# Mutating an antibody Fv against an ATP-binding cassette domain-containing protein

The target is an ATP-binding cassette domain-containing protein from unclassified Sporosarcina.

Target sequence: MFDAHLIKNLPDFKIDVAIKTAKGEVSVLFGPSGSGKTTCLDMIAGLAHPNLGHIRMGENTYFSSTQKPCPTEKRSVGYVMQDYALFPHMTTEKNVQYGMKSPRKTEQALMLLDKFGIRHLRNAYPHEMSGGEKQRTAIARALATKPDILLLDEPLSALDDKARHDALTVITEIQYDLNIPIIMVTHNWAEAEKVATHIYLIEKGRFI

Starting Fv, numbered sequentially along each chain: VH: QVQLVQSGAEVKKPGESVKVSCKASGYTSDIGNLHWVRQAPGQGLEWMGWISPGTGETQYNEKFKGRVTITADKSTSTAYMELSSLRSEDTAVYYCARGIFALNYWGQGTTVTVSS VL: DIQMTQSPSSLSASVGDRVTITCKASQNIDNDLAWYQQKPGKAPKLLISSASNLQSGVPSRFSGSGSGTDFTLTISSLQPEDFATYFCQQYDDAPYTFGQGTKVEIK

The predicted pose of the binder on its target:
Amino acid sequence: MFDAHLIKNLPDFKIDVAIKTAKGEVSVLFGPSGSGKTTCLDMIAGLAHPNLGHIRMGENTYFSSTQKPCPTEKRSVGYVMQDYALFPHMTTEKNVQYGMKSPRKTEQALMLLDKFGIRHLRNAYPHEMSGGEKQRTAIARALATKPDILLLDEPLSALDDKARHDALTVITEIQYDLNIPIIMVTHNWAEAEKVATHIYLIEKGRFI
Amino acid sequence: QVQLVQSGAEVKKPGESVKVSCKASGYTSDIGNLHWVRQAPGQGLEWMGWISPGTGETQYNEKFKGRVTITADKSTSTAYMELSSLRSEDTAVYYCARGIFALNYWGQGTTVTVSS
Amino acid sequence: DIQMTQSPSSLSASVGDRVTITCKASQNIDNDLAWYQQKPGKAPKLLISSASNLQSGVPSRFSGSGSGTDFTLTISSLQPEDFATYFCQQYDDAPYTFGQGTKVEIK
């Protein structure tokens, strides 16, 4: 069970939201650009710091007012950023294995590339790949560390209609196969409606 | 929901080949691997190999190397497993199964009987 | 090849019993382990992935634990529909081998 109460003062408004996501659920934060959606994901990942509240994943506390915050590298979070944030100087294979610590990481990365249908791109750089191929690479990289929770920031925003449909199916199949909590942010209602177990409507840092 | 529907039962003689089909119904992406698993009468499960529908890449259990060929036709959402030079010990139920990691979806199985 | 050894090969139990099945890998497979249930004449059904991740629609009386080489499937209170054969499978490295199976029978 993922459980968070995120409170953060921004220059223009205050974020004050509570999110609960069980295993196998997809919580979607739906709202306009600038509503605080990405900042919520950054706080969960440890890339931004809440002023108050808590962040818990099962028995693990990532943030609370009574404990030292769990550092980003010790949080079991997979994070697919809006622009996928693939390392432009690394191949697909190197991007996927980046966070792996196994002595078998090259082999394990190739197996993930097969599972996501992109092994033929193992030596491709991000500028040589389609948006859909980059998305699959970013998801494979996020899953390579076997996270307890997956965070998706506008994962479909750069995709055409066909690629968007395929990418939504990929997210659904991951949800079914891994049965981990997923938190996705989007400003597109059709995407939210297709994948969400629960939709949180957010405006100016508050749920409506 | 994805459903995997396999071709019907087959009776073969030693030395012949068999080709079993596995058709996915329902909407699917091309991620995950399609696996073939067999089960001899009264025995356990034996992994034969997989194909990535997205890349066409395959991997085979060395036990079957040279006798098994796994292919996929993306346009019909159908995979095939062909086993050549059949022996009586190849008598089994042959399953297709699919998943990204573990095997979430299984076909109903295809009984192949090899008798002289 | 990674060998998967299940214990026991078979067991007899009564409705309401706690049942424990173990699976041992010949090398470290991290948590890349699945448990399947198979009833006669049917395809296997996935119960648990990643050693402990219960699949949707699987009753909560099923649980899995372990990592590395030693894994356990537990049925906390056996029900009539749970009499079946159970298989573990590793998916860490090909060939993706199964355990030999554990048949759970009515006592």

All structures and binding outcomes here are predictions, and none has been measured.

## Heavy Asp30 to Glu, light Leu54 to Thr

Heavy Asp30 forms a salt bridge with target Arg136 near target Asp166, and light Leu54 makes a backbone hydrogen bond to target Asn179. What happens when they become Glu and Thr?

The design scores below the starting Fv, which remains the reference, the best design so far. Both bonds survive and light Thr54 adds one to target Lys23, but heavy Ser29 loses a hydrogen bond to target Glu173, a possible cause.

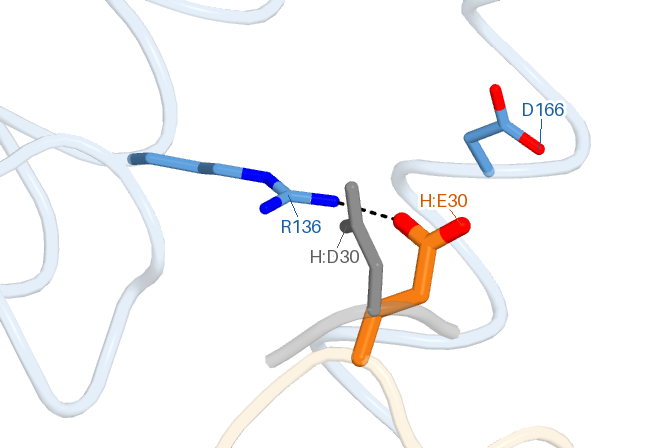
Heavy Asp30 to Glu, with the old side chain gray, the new one orange, and target Arg136 and Asp166 blue. Here and below, any dashes link polar atoms that lie close in one sampled model; the discussion ignores those that don't recur across predictions.

## Light Gln55 to His

Light Gln55 only grazes target Asp177. How does His compare?

It scores above the reference and is carried forward. Its ring rests against target Tyr176, probably giving the aromatic side chain a better partner.

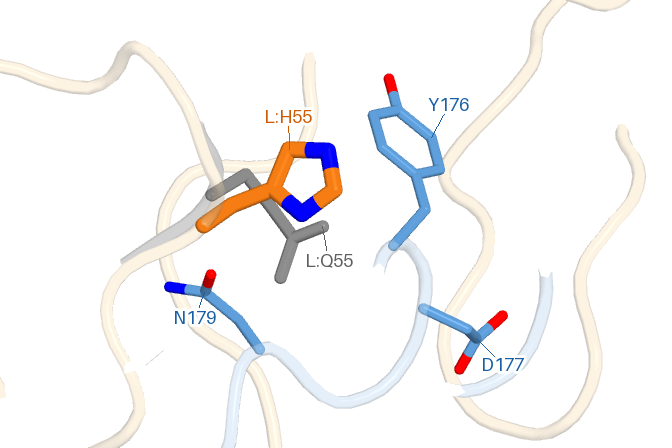
Light Gln55 to His beside target Tyr176, Asp177 and Asn179.

## Heavy Tyr27 to Met, heavy Ile31 to Leu

Heavy Tyr27 touches target His165 and hydrogen-bonds to target Thr169, while heavy Ile31 sits against target Phe116, Val170 and Glu173. What do Met and Leu do here?

The pair is computed to be unfavorable. Heavy Leu31 keeps the same neighbors, but heavy Met27 finds no lasting partner, and some packing on target Tyr176 disappears. The missing ring and hydroxyl may matter, though neither mutation is tested alone.

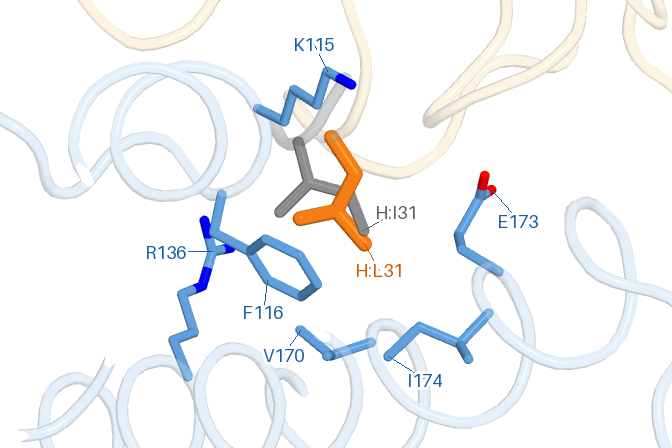
Heavy Ile31 to Leu among target Phe116, Val170 and Glu173.

## Heavy Asp30 to Trp, light Asp92 to Gln

Heavy Asp30 pairs with target Arg136, and light Asp92 with target Arg104. What if Trp and Gln take their places?

This design scores far below the reference. Both replacements merely brush the target, and light His55 leaves target Tyr176. Neutral side chains cannot keep the salt bridges, which likely contributes.

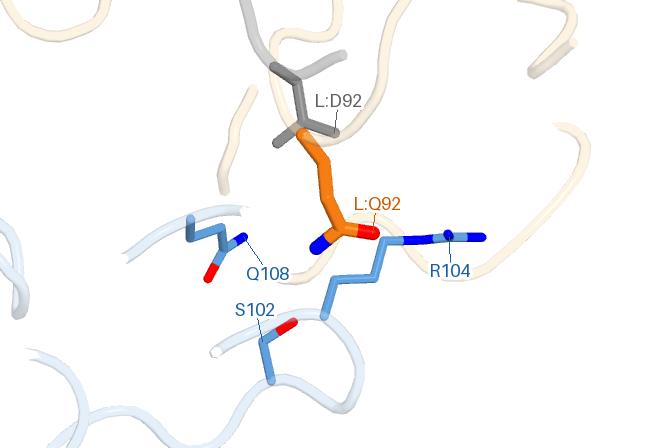
Light Asp92 to Gln near target Arg104 and Gln108.

## Heavy Thr55 to Glu, heavy Ile100 to Thr

Heavy Thr55 hydrogen-bonds to target Asp114, and heavy Ile100 nestles among target Lys115, Ile174 and Asp177. How do Glu and Thr fare?

Together they are computed to be strongly unfavorable. Heavy Glu55 only skims target His120, while heavy Thr100 bonds to target Asp177 but gives up the packing. A small polar residue probably underfills that site, although either mutation could be responsible.

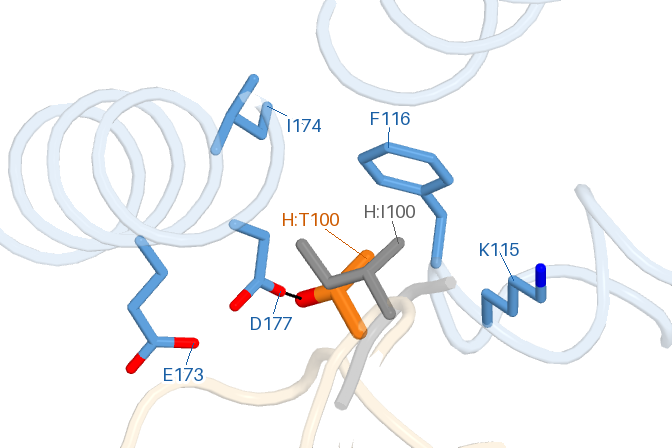
Heavy Ile100 to Thr with target Lys115, Ile174 and Asp177.

## Heavy Gly54 to Asn

Heavy Gly54 lies at the edge of contact with target Gly117. What does an Asn side chain do?

The design scores far below the reference. Asn bonds to the backbone of target Gly117, but hydrogen bonds from heavy Ser29 to target Glu173 and heavy Ser52 to target Asp114 vanish. Making room for it may disturb the neighboring loops.

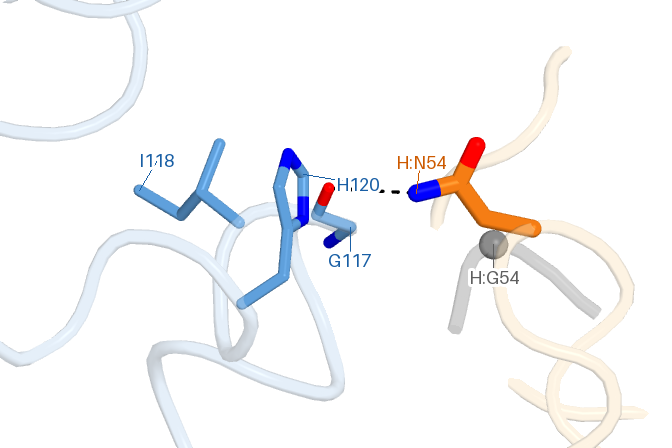
Heavy Gly54 to Asn beside target Gly117, Ile118 and His120.

## Heavy Asp30 to Arg, heavy Ile31 to Phe

Heavy Asp30 faces target Arg136, and heavy Ile31 meets target Phe116, Val170 and Glu173. What follows from installing Arg and Phe?

The combination is computed to be highly unfavorable. No reliable binding pose emerges, so the new contacts are unknown. Charge repulsion and crowding by the ring are both plausible.

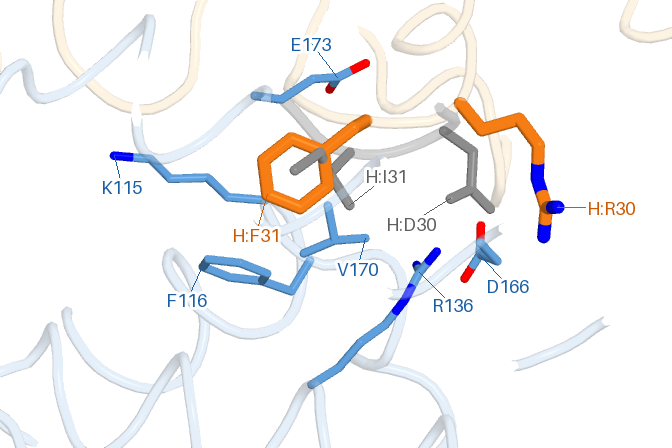
Heavy Asp30 to Arg and Ile31 to Phe, overlaid on the reference pose near target Phe116, Arg136 and Val170.

## Heavy Asn33 to Leu

Heavy Asn33 hardly reaches target Asp114 and Lys115. How does nonpolar Leu fare beside these charges?

Leu scores above the reference and is kept. It packs against both, presumably using the carbon portions of their side chains. Meanwhile, heavy Trp50 replaces light Tyr96 against target Met111.

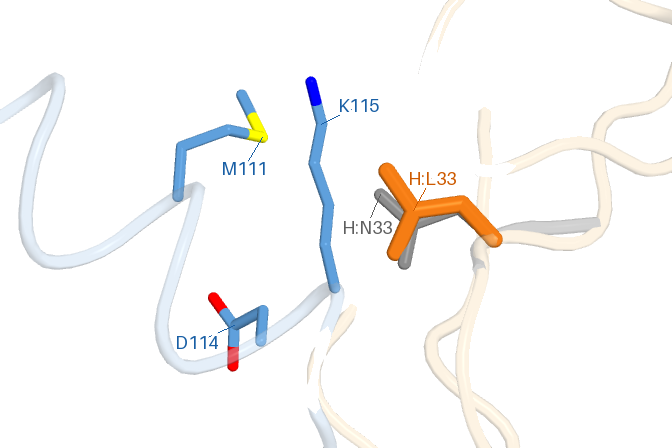
Heavy Asn33 to Leu with target Met111, Asp114 and Lys115.

## Heavy Glu57 to Tyr, heavy Ile100 to Leu

Heavy Glu57 leans on target Asp114 and Arg119, while heavy Ile100 packs against target Lys115 and Asp177 and makes backbone hydrogen bonds to both. Where do Tyr and Leu leave the design?

It scores below the reference. Heavy Tyr57 keeps its neighbors, but the Fv shifts: heavy Leu100 meets target Leu112, Lys115 and Leu178 without the backbone bonds, and heavy Asp30 loses its salt bridge. These losses probably outweigh the new contacts.

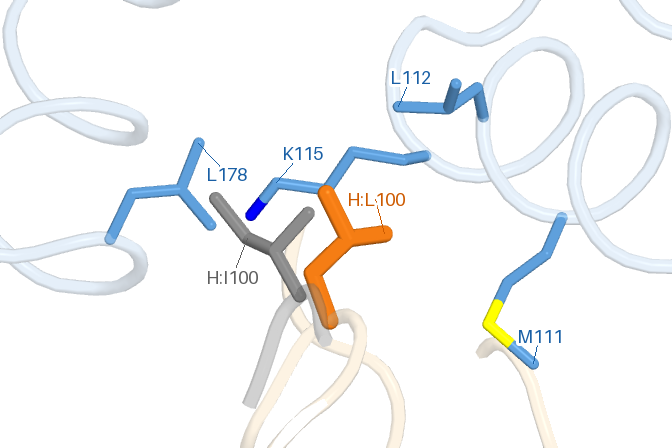
Heavy Ile100 to Leu near target Leu112, Lys115 and Leu178, with the old binder overlaid on the new pose.

## Heavy Asn104 to Ser

Heavy Asn104 touches target Tyr176 and hydrogen-bonds to target Asp177. Does shortening it to Ser matter?

The design scores about level, so the reference stands. Ser retains the bond without the packing, and a new bond from light Asn31 to target Lys146 may compensate.

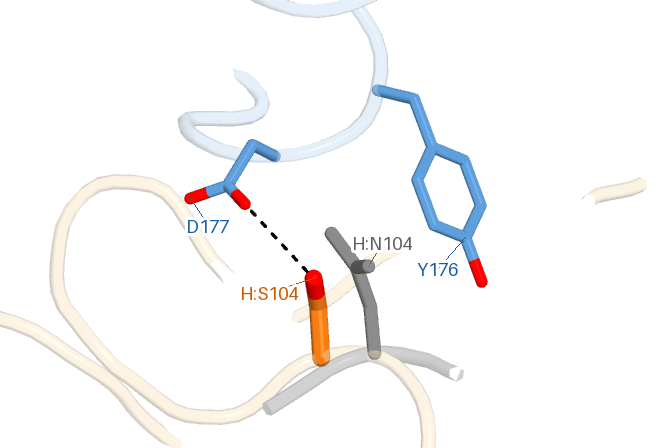
Heavy Asn104 to Ser beside target Tyr176 and Asp177.

## Heavy Ser29 to Asn, heavy Gly32 to Asp

Heavy Ser29 hydrogen-bonds to target Glu173, and heavy Gly32 pairs backbone to backbone with target Lys115. What do Asn and Asp bring?

They are computed to be very unfavorable, and the Fv cannot be placed with confidence. Asp may not fit where the backbones meet, but its effect cannot be separated from that of Asn.

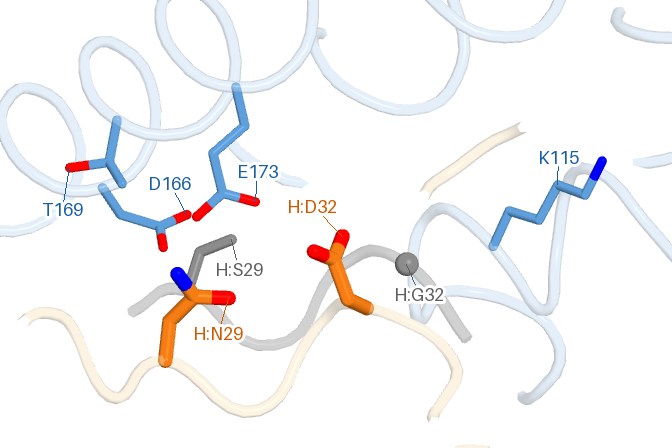
Heavy Ser29 to Asn and Gly32 to Asp, overlaid on the reference pose near target Lys115 and Glu173.

## Heavy Glu57 to Tyr, light His55 to Gln

Heavy Glu57 contacts target Asp114 and Arg119, and light His55 contacts target Tyr176. What is the effect of Tyr and Gln together?

The result scores below the reference. Heavy Tyr57 adds a hydrogen bond to target Arg119, but light Gln55 gives up target Tyr176, a likely cost. The pose moves and heavy Asp30 loses its salt bridge in both designs carrying heavy Tyr57, suggesting that Tyr contributes too.

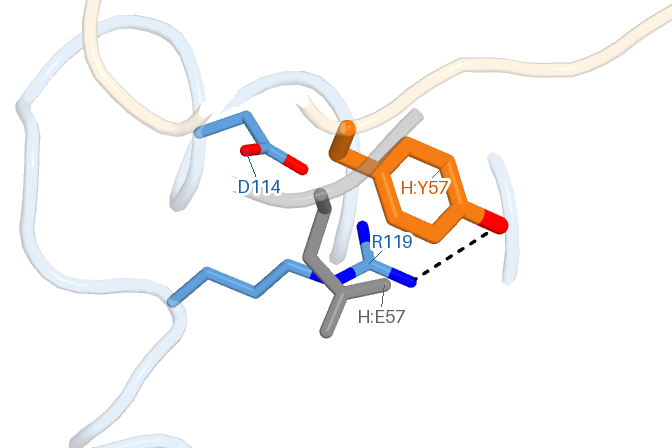
Heavy Glu57 to Tyr with target Asp114 and Arg119.

## Heavy Tyr105 to Val

Heavy Tyr105 lies against target Tyr176. What changes with Val?

The mutation is computed to be roughly neutral and is not kept. Val scarcely reaches target Tyr176, so this particular ring contact appears dispensable.

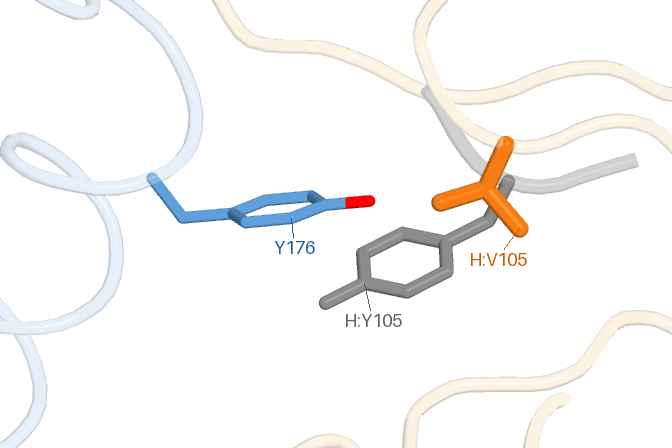
Heavy Tyr105 to Val next to target Tyr176.

## Heavy Gly32 to Ala

Heavy Gly32 bonds to the backbone of target Lys115. What difference does Ala's methyl group make?

Ala scores far below the reference. The bond disappears, leaving only a glancing contact with target Glu173, and heavy Leu33 and Trp50 lose some packing. This close approach probably needs glycine's small size or backbone flexibility.

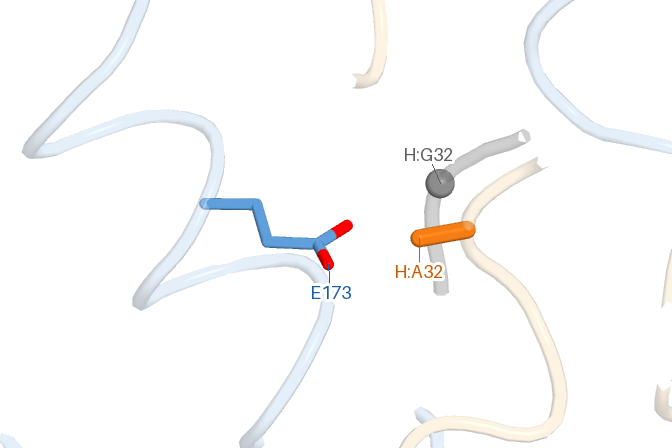
Heavy Gly32 to Ala near target Glu173, with the old binder overlaid on the new pose.

## Heavy Ile100 to Leu, heavy Phe101 to Asn

Heavy Ile100 contacts target Lys115, Glu173, Ile174 and Asp177, while heavy Phe101 covers target Leu112, Lys115 and Leu178. How do Leu and Asn compare?

The pair is computed to be favorable, making this design the reference. Heavy Leu100 retains the backbone bonds and packs against target Phe116, Ile174, Asp177 and Leu178, while heavy Asn101 hydrogen-bonds to target Lys115. The smaller Asn may give Leu room, but neither earns the credit alone, especially since Leu also appears in an unfavorable pair.

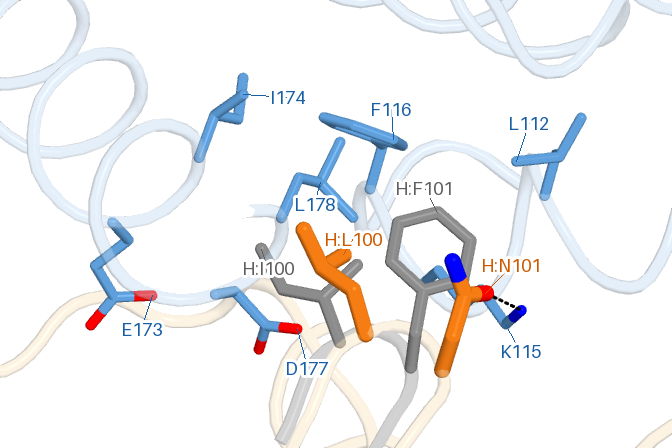
Heavy Ile100 to Leu and Phe101 to Asn among target Lys115, Phe116, Ile174 and Leu178.

## Heavy Thr55 to Asp

Heavy Thr55 bonds to target Asp114 and touches target Gly117. What happens with Asp?

The design scores about the same, and Thr stays. Asp gains a hydrogen bond to the backbone of target Arg119 but brings negative charge near target Asp114, effects that may cancel.

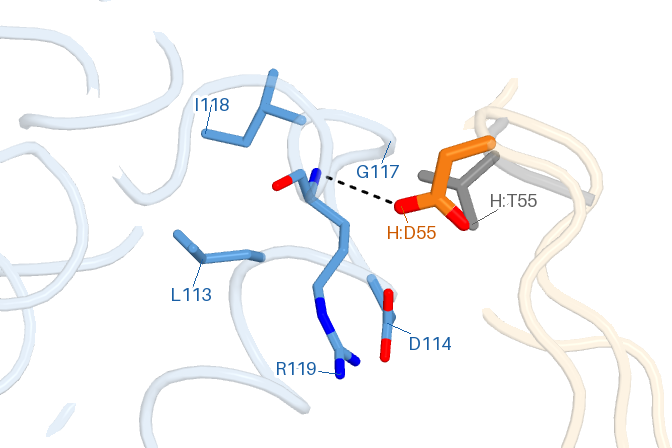
Heavy Thr55 to Asp beside target Asp114, Gly117 and Arg119.

## Light Gln55 to His with heavy Asn33 to Leu, Ile100 to Leu and Phe101 to Asn

The best design overall carries these four mutations, scores far above the start, and has a confidently predicted interface.

Final Fv: VH: QVQLVQSGAEVKKPGESVKVSCKASGYTSDIGLLHWVRQAPGQGLEWMGWISPGTGETQYNEKFKGRVTITADKSTSTAYMELSSLRSEDTAVYYCARGLNALNYWGQGTTVTVSS VL: DIQMTQSPSSLSASVGDRVTITCKASQNIDNDLAWYQQKPGKAPKLLISSASNLHSGVPSRFSGSGSGTDFTLTISSLQPEDFATYFCQQYDDAPYTFGQGTKVEIK

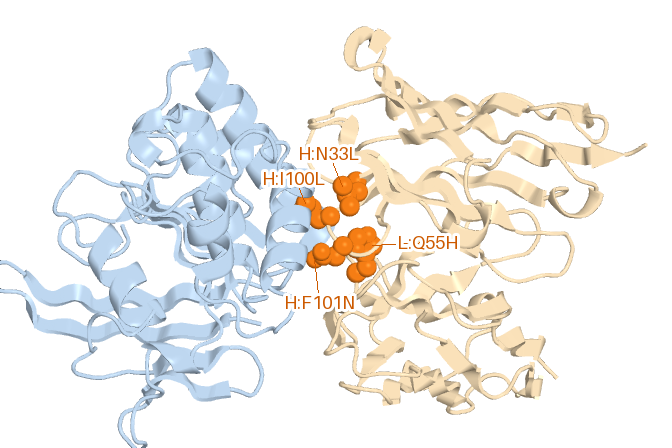
The final complex, with the target pale blue, the binder pale orange and the mutated side chains as orange spheres.

The predictions favor aliphatic side chains against the target's helices: heavy Ile31 on target Phe116 and Val170, heavy Leu33 along target Asp114 and Lys115, and heavy Leu100 on target Ile174 and Leu178, paired with polar heavy Asn101. They also favor the ring of light His55 against target Tyr176. Heavy Asp30 and light Asp92 appear worth keeping opposite target Arg136 and Arg104, as do the hydroxyl-bearing heavy Tyr27 and Ser29, though that evidence comes from paired mutations.

Heavy positions 55, 104 and 105 tolerate Asp, Ser and Val, respectively. The predictions argue against adding side chains at heavy Gly32 or Gly54, and against gaining a local contact at the price of a shifted pose or established bonds elsewhere.